Interviewer: What is the target, and where does the binder sit?

Designer: The target is human Hikeshi. A helical minibinder of 83 residues lies against a patch of its loops and strands. All structures and changes in binding here are computed, not measured.

Interviewer: The target sequence is: MFGCLVAGRLVQTAAQQVAEDKFVFDLPDYESINHVVVFMLGTIPFPEGMGGSVYFSYPDSNGMPVWQLLGFVTNGKPSAIFKISGLKSGEGSQHPFGAMNIVRTPSVAQIGISVELLDSMAQQTPVGNAAVSSVDSFTQFTQKMLDNFYNFASSFAVSQAQMTPSPSEMFIPANVVLKWYENFQRRLAQNPLFW

The starting binder is: SVEELAEEIRLALEYVQRIYERAKKLLEQGDVEKALRRLQLAYMWAKIALERAQELGLTELIEEAQELIQQIEELMEKIRESQ

Co-folded model of the target and the binder:
Amino acid sequence: MFGCLVAGRLVQTAAQQVAEDKFVFDLPDYESINHVVVFMLGTIPFPEGMGGSVYFSYPDSNGMPVWQLLGFVTNGKPSAIFKISGLKSGEGSQHPFGAMNIVRTPSVAQIGISVELLDSMAQQTPVGNAAVSSVDSFTQFTQKMLDNFYNFASSFAVSQAQMTPSPSEMFIPANVVLKWYENFQRRLAQNPLFW
Amino acid sequence: SVEELAEEIRLALEYVQRIYERAKKLLEQGDVEKALRRLQLAYMWAKIALERAQELGLTELIEEAQELIQQIEELMEKIRESQ
Repeated sequence: MFGCLVAGRLVQTAAQQVAEDKFVFDLPDYESINHVVVFMLGTIPFPEGMGGSVYFSYPDSNGMPVWQLLGFVTNGKPSAIFKISGLKSGEGSQHPFGAMNIVRTPSVAQIGISVELLDSMAQQTPVGNAAVSSVDSFTQFTQKMLDNFYNFASSFAVSQAQMTPSPSEMFIPANVVLKWYENFQRRLAQNPLFW
Repeated sequence: SVEELAEEIRLALEYVQRIYERAKKLLEQGDVEKALRRLQLAYMWAKIALERAQELGLTELIEEAQELIQQIEELMEKIRESQ
């Protein structure tokens, strides 16, 4: 169903269900995080007429959760990139997570996904500058995301010796990932909007 | 891989099971309207999970999804009969 990705970290694909229609990813050491990608994995979509409101929660100076509406994911827009670096001292938004007064571990933030009717989501206003909107900001974020993807994929590369015991498995040579990465960087530098 | 798709379906069915259990508790508390909304959500996701499991030929997950759908339908029918 849901995925959450931070540059330099493993992708999270198993959201904690905190209510029937509410799901959470933990973000330890959140102060080092500038951007978060929230996305649908693709096998299990939202039900028809529904989508996801995406929230960011961090502990305030008293350890109390502050929730902020980042934006939305839907079947029509199944992924979104959110800038959270400027939100770590902002004021809270109205939110549907009922346990907002629970004291949390001081270094752990959360991404919350609330499954809602599309009509209800249309009435909500995200906090300013959460979504990546400028071409320059998007290009810089995309470059960092590509670096992260290359490092992630390369961590799964196996030596030829490790591949020999399982000849029925298909493998991608690590240099293919590098070639794709270099080609994508070149295209992005030539036309930041080619995507 | 098929294993990753199966794990996503299994996780979705785990979520559906918890929604179903919460709906039963809401009915015990007399909150019929909230219970029915939860059952509708559970039903929609369970049907999607069944369709995906059928497309992949995942027999065990097909059976789990069918069992959940039957439980949800029975509980929704009981609610209709009591109104």

Does the binder's Ile19→Met + Met44→Lys help, hurt, or make no difference?

Designer: It is predicted to hurt slightly, so the starting design stays. The new side chains still touch target Glu20 and Pro47, respectively, but binder Trp45 loses its hydrogen bond to the target's Pro45 backbone, which may explain the decline.

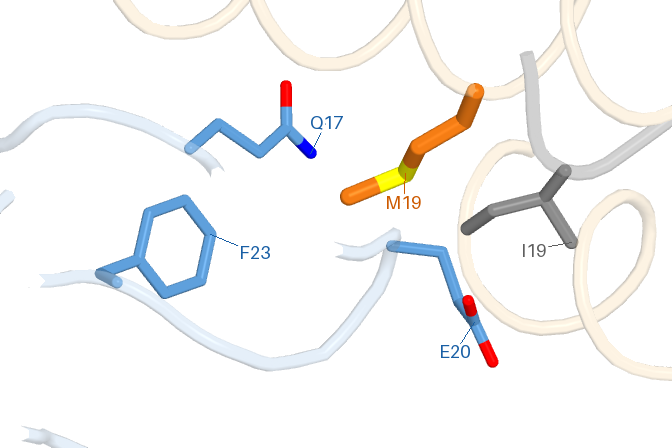
Ile19→Met near target Gln17, Glu20 and Phe23, with the old side chain gray, the new orange and target residues blue. Only one of the repeated predictions is pictured each time, with dashes for its possible hydrogen bonds; the text counts only contacts that most of the models share.

Interviewer: Would dropping Glu14→Gln + Met44→Lys mean missing a better binder?

Designer: No, predicted binding is about the same, so neither is kept. Binder Glu14 only grazes target Gln17, leaving little to lose. Lys44 still meets target Pro47, though binder Ala12 loses contact with target Met1.

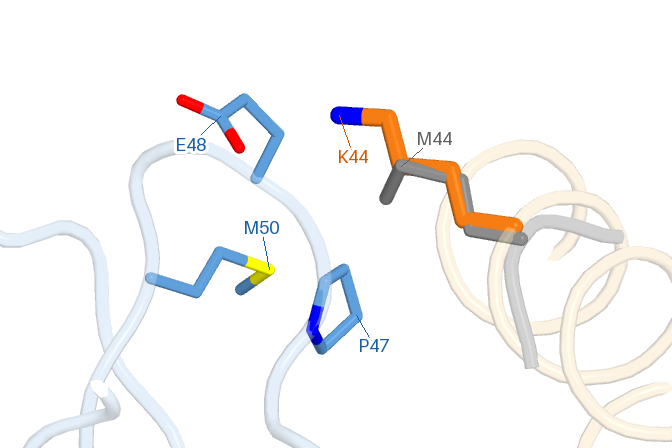
Met44→Lys near target Pro47, Glu48 and Met50.

Interviewer: Classify Met44→Lys + Glu51→Leu as affinity-enhancing, affinity-reducing, or neutral.

Designer: Affinity-reducing, by prediction. Lys44 retains the contact with target Pro47, and binder position 51 has no stable partner before or after. The contacts don't explain this loss.

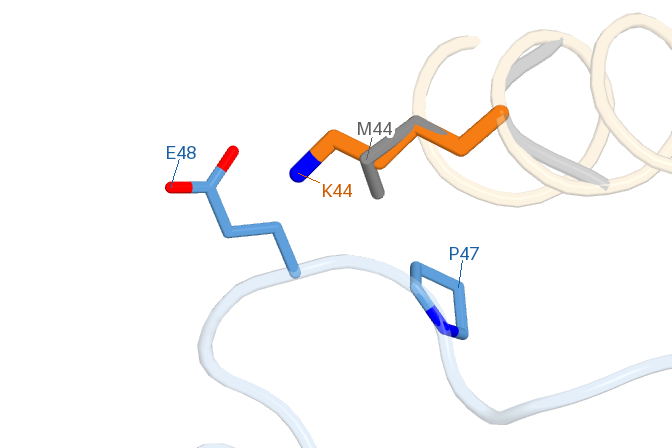
Met44→Lys near target Pro47 and Glu48, with the old binder laid onto the new pose.

Interviewer: Does binding get worse or better with Met44→Arg alone?

Designer: Worse, as modelled. Both side chains rest against target Pro47. Its nonpolar ring may suit methionine better than arginine's broad, charged tip.

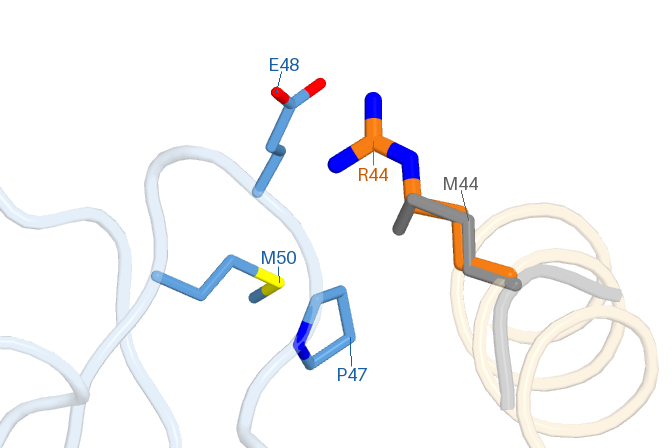
Met44→Arg near target Pro47, Glu48 and Met50.

Interviewer: What's the likely effect of Leu11→Arg + Arg38→Ala + Met44→Ile?

Designer: A large predicted gain, making this the best design so far. Arg11 keeps leucine's contact with target Ala14 and adds a hydrogen bond to the target's Thr13 backbone, something leucine's side chain cannot do. Ala38 gives up a salt bridge to target Glu20 but still touches it, as binder Leu41 now does too. Binder Ile44 sets a branched, nonpolar group against target Pro47. The substitutions arrive together, so none can take the credit alone.

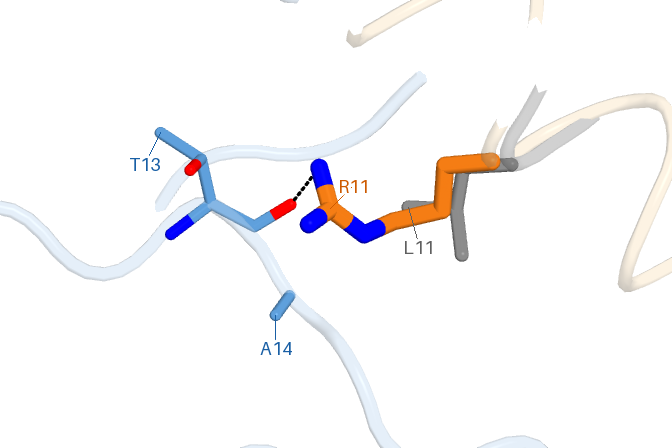
Leu11→Arg near target Thr13 and Ala14.

Interviewer: Consider Ile19→His + Ile44→Lys on that new binder. Does it raise, lower, or preserve binding?

Designer: It lowers predicted binding sharply. The isoleucines touched target Glu20 and Pro47, whereas this variant has no reliable placement. Histidine's polar ring may fit poorly, but I can't separate its effect from lysine's.

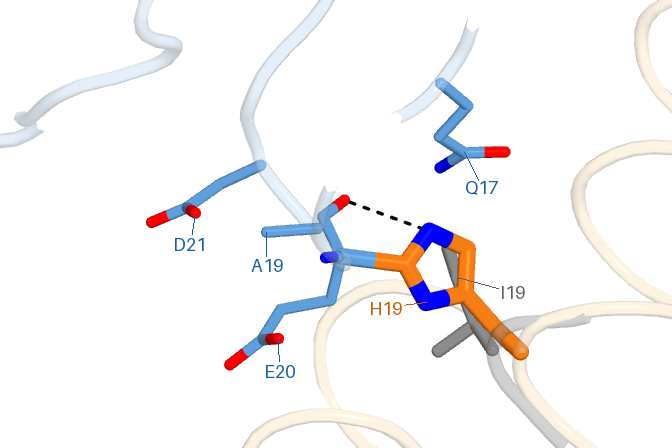
Ile19→His near target Gln17, Ala19, Glu20 and Asp21.

Interviewer: How do you rate Tyr15→Trp + Ile44→Lys?

Designer: It hurts predicted binding badly. Trp15 still touches target Met1, Gln17 and Phe23, but loses tyrosine's hydrogen bond to the target's Ala15 backbone. Binder Glu8 also loses its bonds to the backbone of target Met1 and Ile44, while Lys44 stays on target Pro47. The larger ring may disturb the neighboring polar contacts.

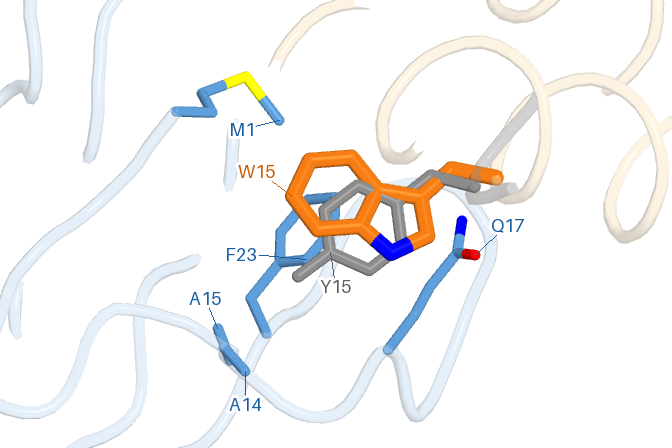
Tyr15→Trp near target Met1, Ala15, Gln17 and Phe23.

Interviewer: If I skip Glu8→Trp + Ile19→Thr, do I miss a better binder?

Designer: No, expected binding falls steeply, and the pose becomes uncertain. Glu8 hydrogen-bonded to the backbone of target Met1, Thr43 and Ile44, and to the Thr43 side chain. A bulky indole probably cannot reproduce that network, though shortening Ile19 beside target Glu20 may also matter.

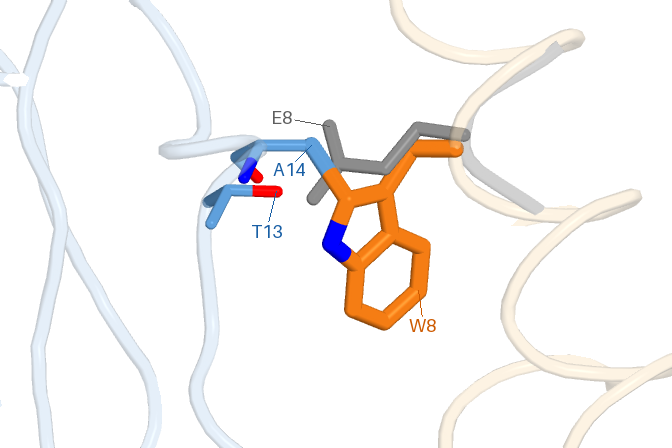
Glu8→Trp near target Thr13 and Ala14, with the old binder laid onto the new pose.

Interviewer: How would you classify Ile44→Lys + Arg52→Gln?

Designer: As affinity-enhancing in the prediction, so both carry forward. Gln52 loses arginine's hydrogen bond to the target's Thr43 backbone but touches both target Thr43 and Ile44. Lys44 keeps the contact with target Pro47, and binder Leu41 shifts from target Glu20 to Met50. Lysine is evidently acceptable here, perhaps because its flexible carbon chain can lie along the proline, but the source of the gain is unclear.

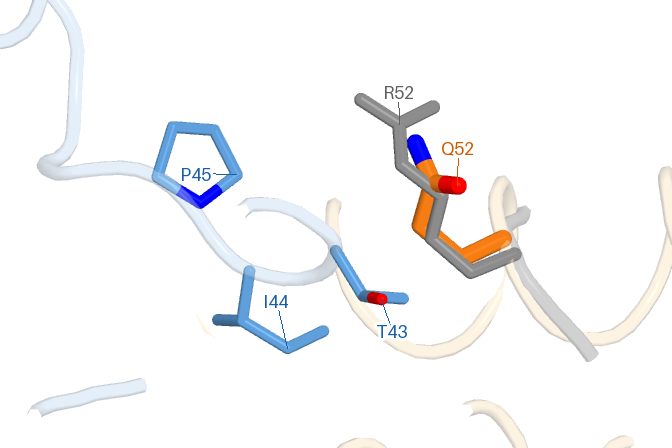
Arg52→Gln near target Thr43, Ile44 and Pro45.

Interviewer: Is binding better or worse with Glu14→Arg?

Designer: Most likely neither, going by the prediction, so Glu14 stays. Neither side chain steadily engages the target, which probably makes the charge reversal harmless, although binder Gln52 loses contact with target Ile44.

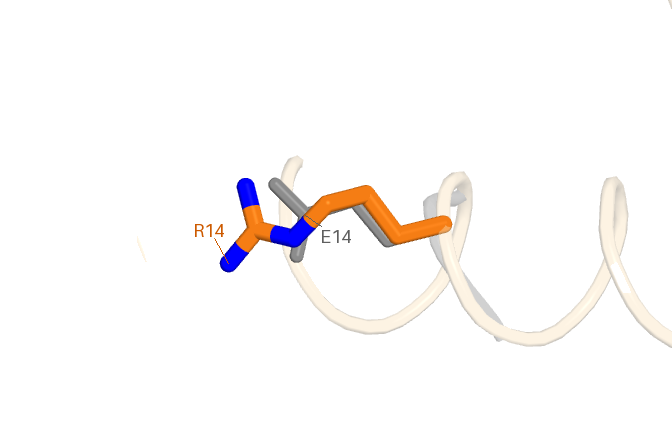
Glu14→Arg, with no target residue close enough to draw.

Interviewer: What's the likely effect of Glu4→Tyr + Gln52→Arg?

Designer: A predicted gain, and this becomes the best design so far. Arg52 regains its hydrogen bond to the target's Thr43 backbone while keeping glutamine's contacts with target Thr43 and Ile44. That combination plausibly helps. Binder position 4 has no lasting contact either way, but I can't exclude a contribution from tyrosine.

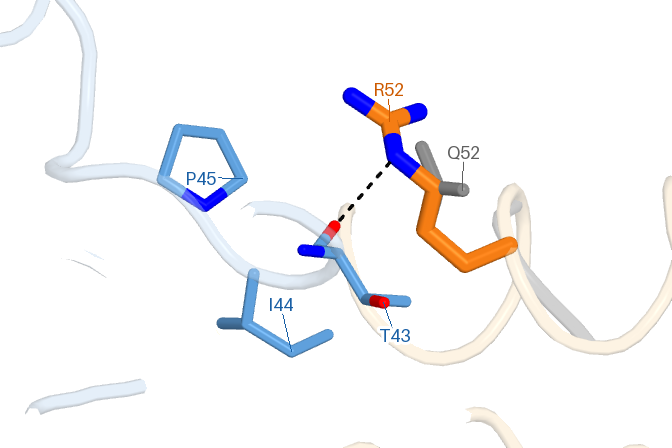
Gln52→Arg near target Thr43, Ile44 and Pro45.

Interviewer: Consider Ala12→Tyr + Trp45→Ile. Does it raise, lower, or preserve binding?

Designer: It greatly lowers modelled binding, leaving no trustworthy pose. Trp45 lay against target Met1, Phe23, Pro47 and Val115 and hydrogen-bonded to the Pro45 backbone. Isoleucine has neither that broad ring nor its hydrogen-bond donor. Meanwhile, tyrosine may crowd the space where little Ala12 met target Met1 and Ile44.

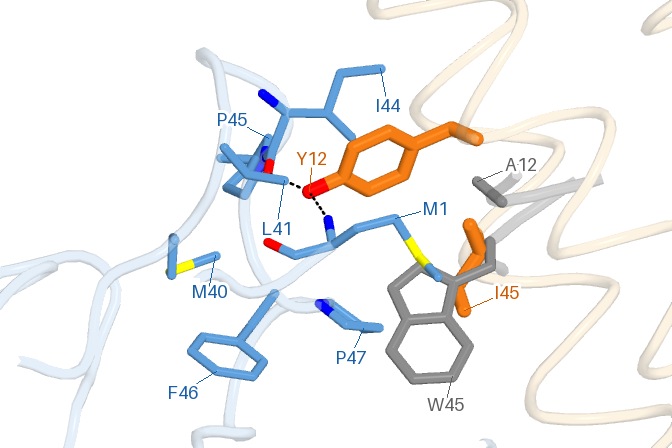
Ala12→Tyr + Trp45→Ile near target Met1, Ile44, Pro45 and Pro47.

Interviewer: Rate Tyr4→Glu + Lys47→Arg: helps, hurts, or neutral?

Designer: It hurts slightly in the prediction, so neither is kept. Neither binder position holds a steady contact before or after. Binder Arg52 stops touching target Ile44, so the effect may be indirect.

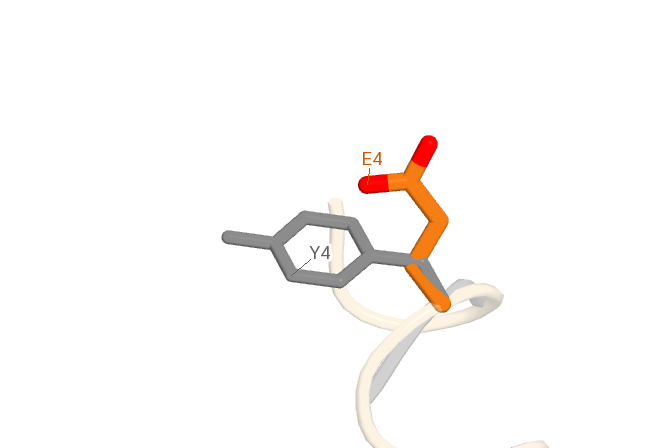
Tyr4→Glu, with no target residue close enough to draw.

Interviewer: Would leaving out Arg18→Tyr + Ile48→Trp cost me a better binder?

Designer: No, computed binding is far weaker, and the variant cannot be placed with confidence. Arg18 only brushed target Gln17, whereas Ile48 nestled against target Ile44 and Pro45. I suspect tryptophan is too bulky there, though the pair doesn't isolate it.

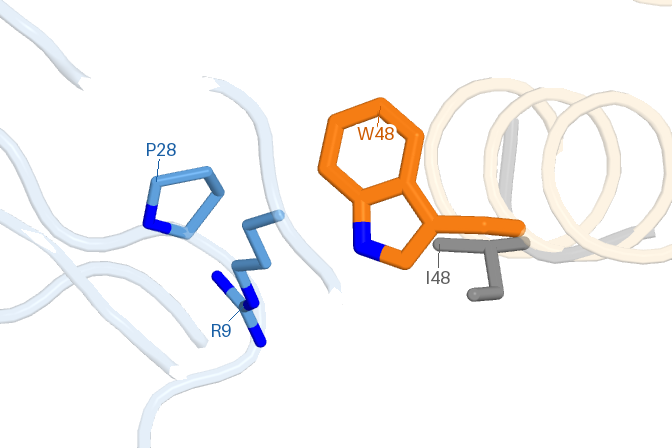
Ile48→Trp near target Arg9 and Pro28, with the old binder laid onto the new pose.

Interviewer: Which design is best overall?

Designer: The one carrying Glu4→Tyr + Leu11→Arg + Arg38→Ala + Met44→Lys. It is predicted to bind far better than the start, with a confidently modelled interface, although Arg11 no longer shows its bond to target Thr13.

Its sequence is: SVEYLAEEIRRALEYVQRIYERAKKLLEQGDVEKALRALQLAYKWAKIALERAQELGLTELIEEAQELIQQIEELMEKIRESQ

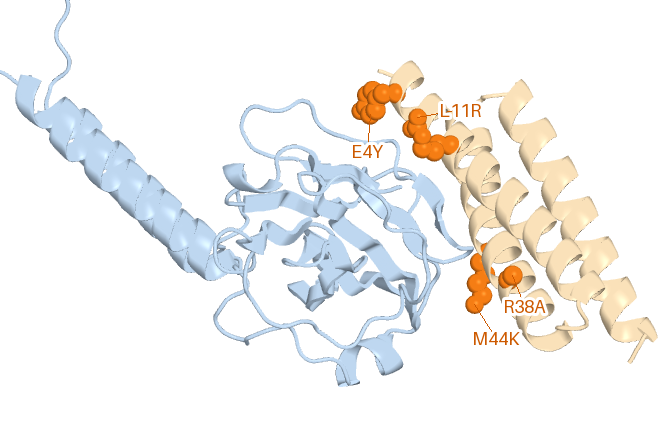
The final complex, with the target pale blue, the binder pale orange and side chains that differ from the start as orange spheres.

Interviewer: So what does Hikeshi want from a binder?

Designer: On the binder's first helix, the predictions favor Glu8 for hydrogen bonds to the target's loops, a small Ala12, and Tyr15 for both aromatic contact and a backbone bond. Ile19 and Arg22 meet target Glu20, the latter through a salt bridge.

On the second helix, they favor Trp45 on the hydrophobic patch, a moderately sized Ile48, and Arg52 reaching the target's Thr43 backbone. Position 44 accepts several side chains against target Pro47, though arginine fares worse than methionine. Binder Arg11 and Ala38 are supported only as part of a group.

The predictions argue against bulkier rings at binder positions 8, 12, 15 and 48, polar replacements for Ile19, and shrinking Trp45, though each of those warnings comes from paired substitutions.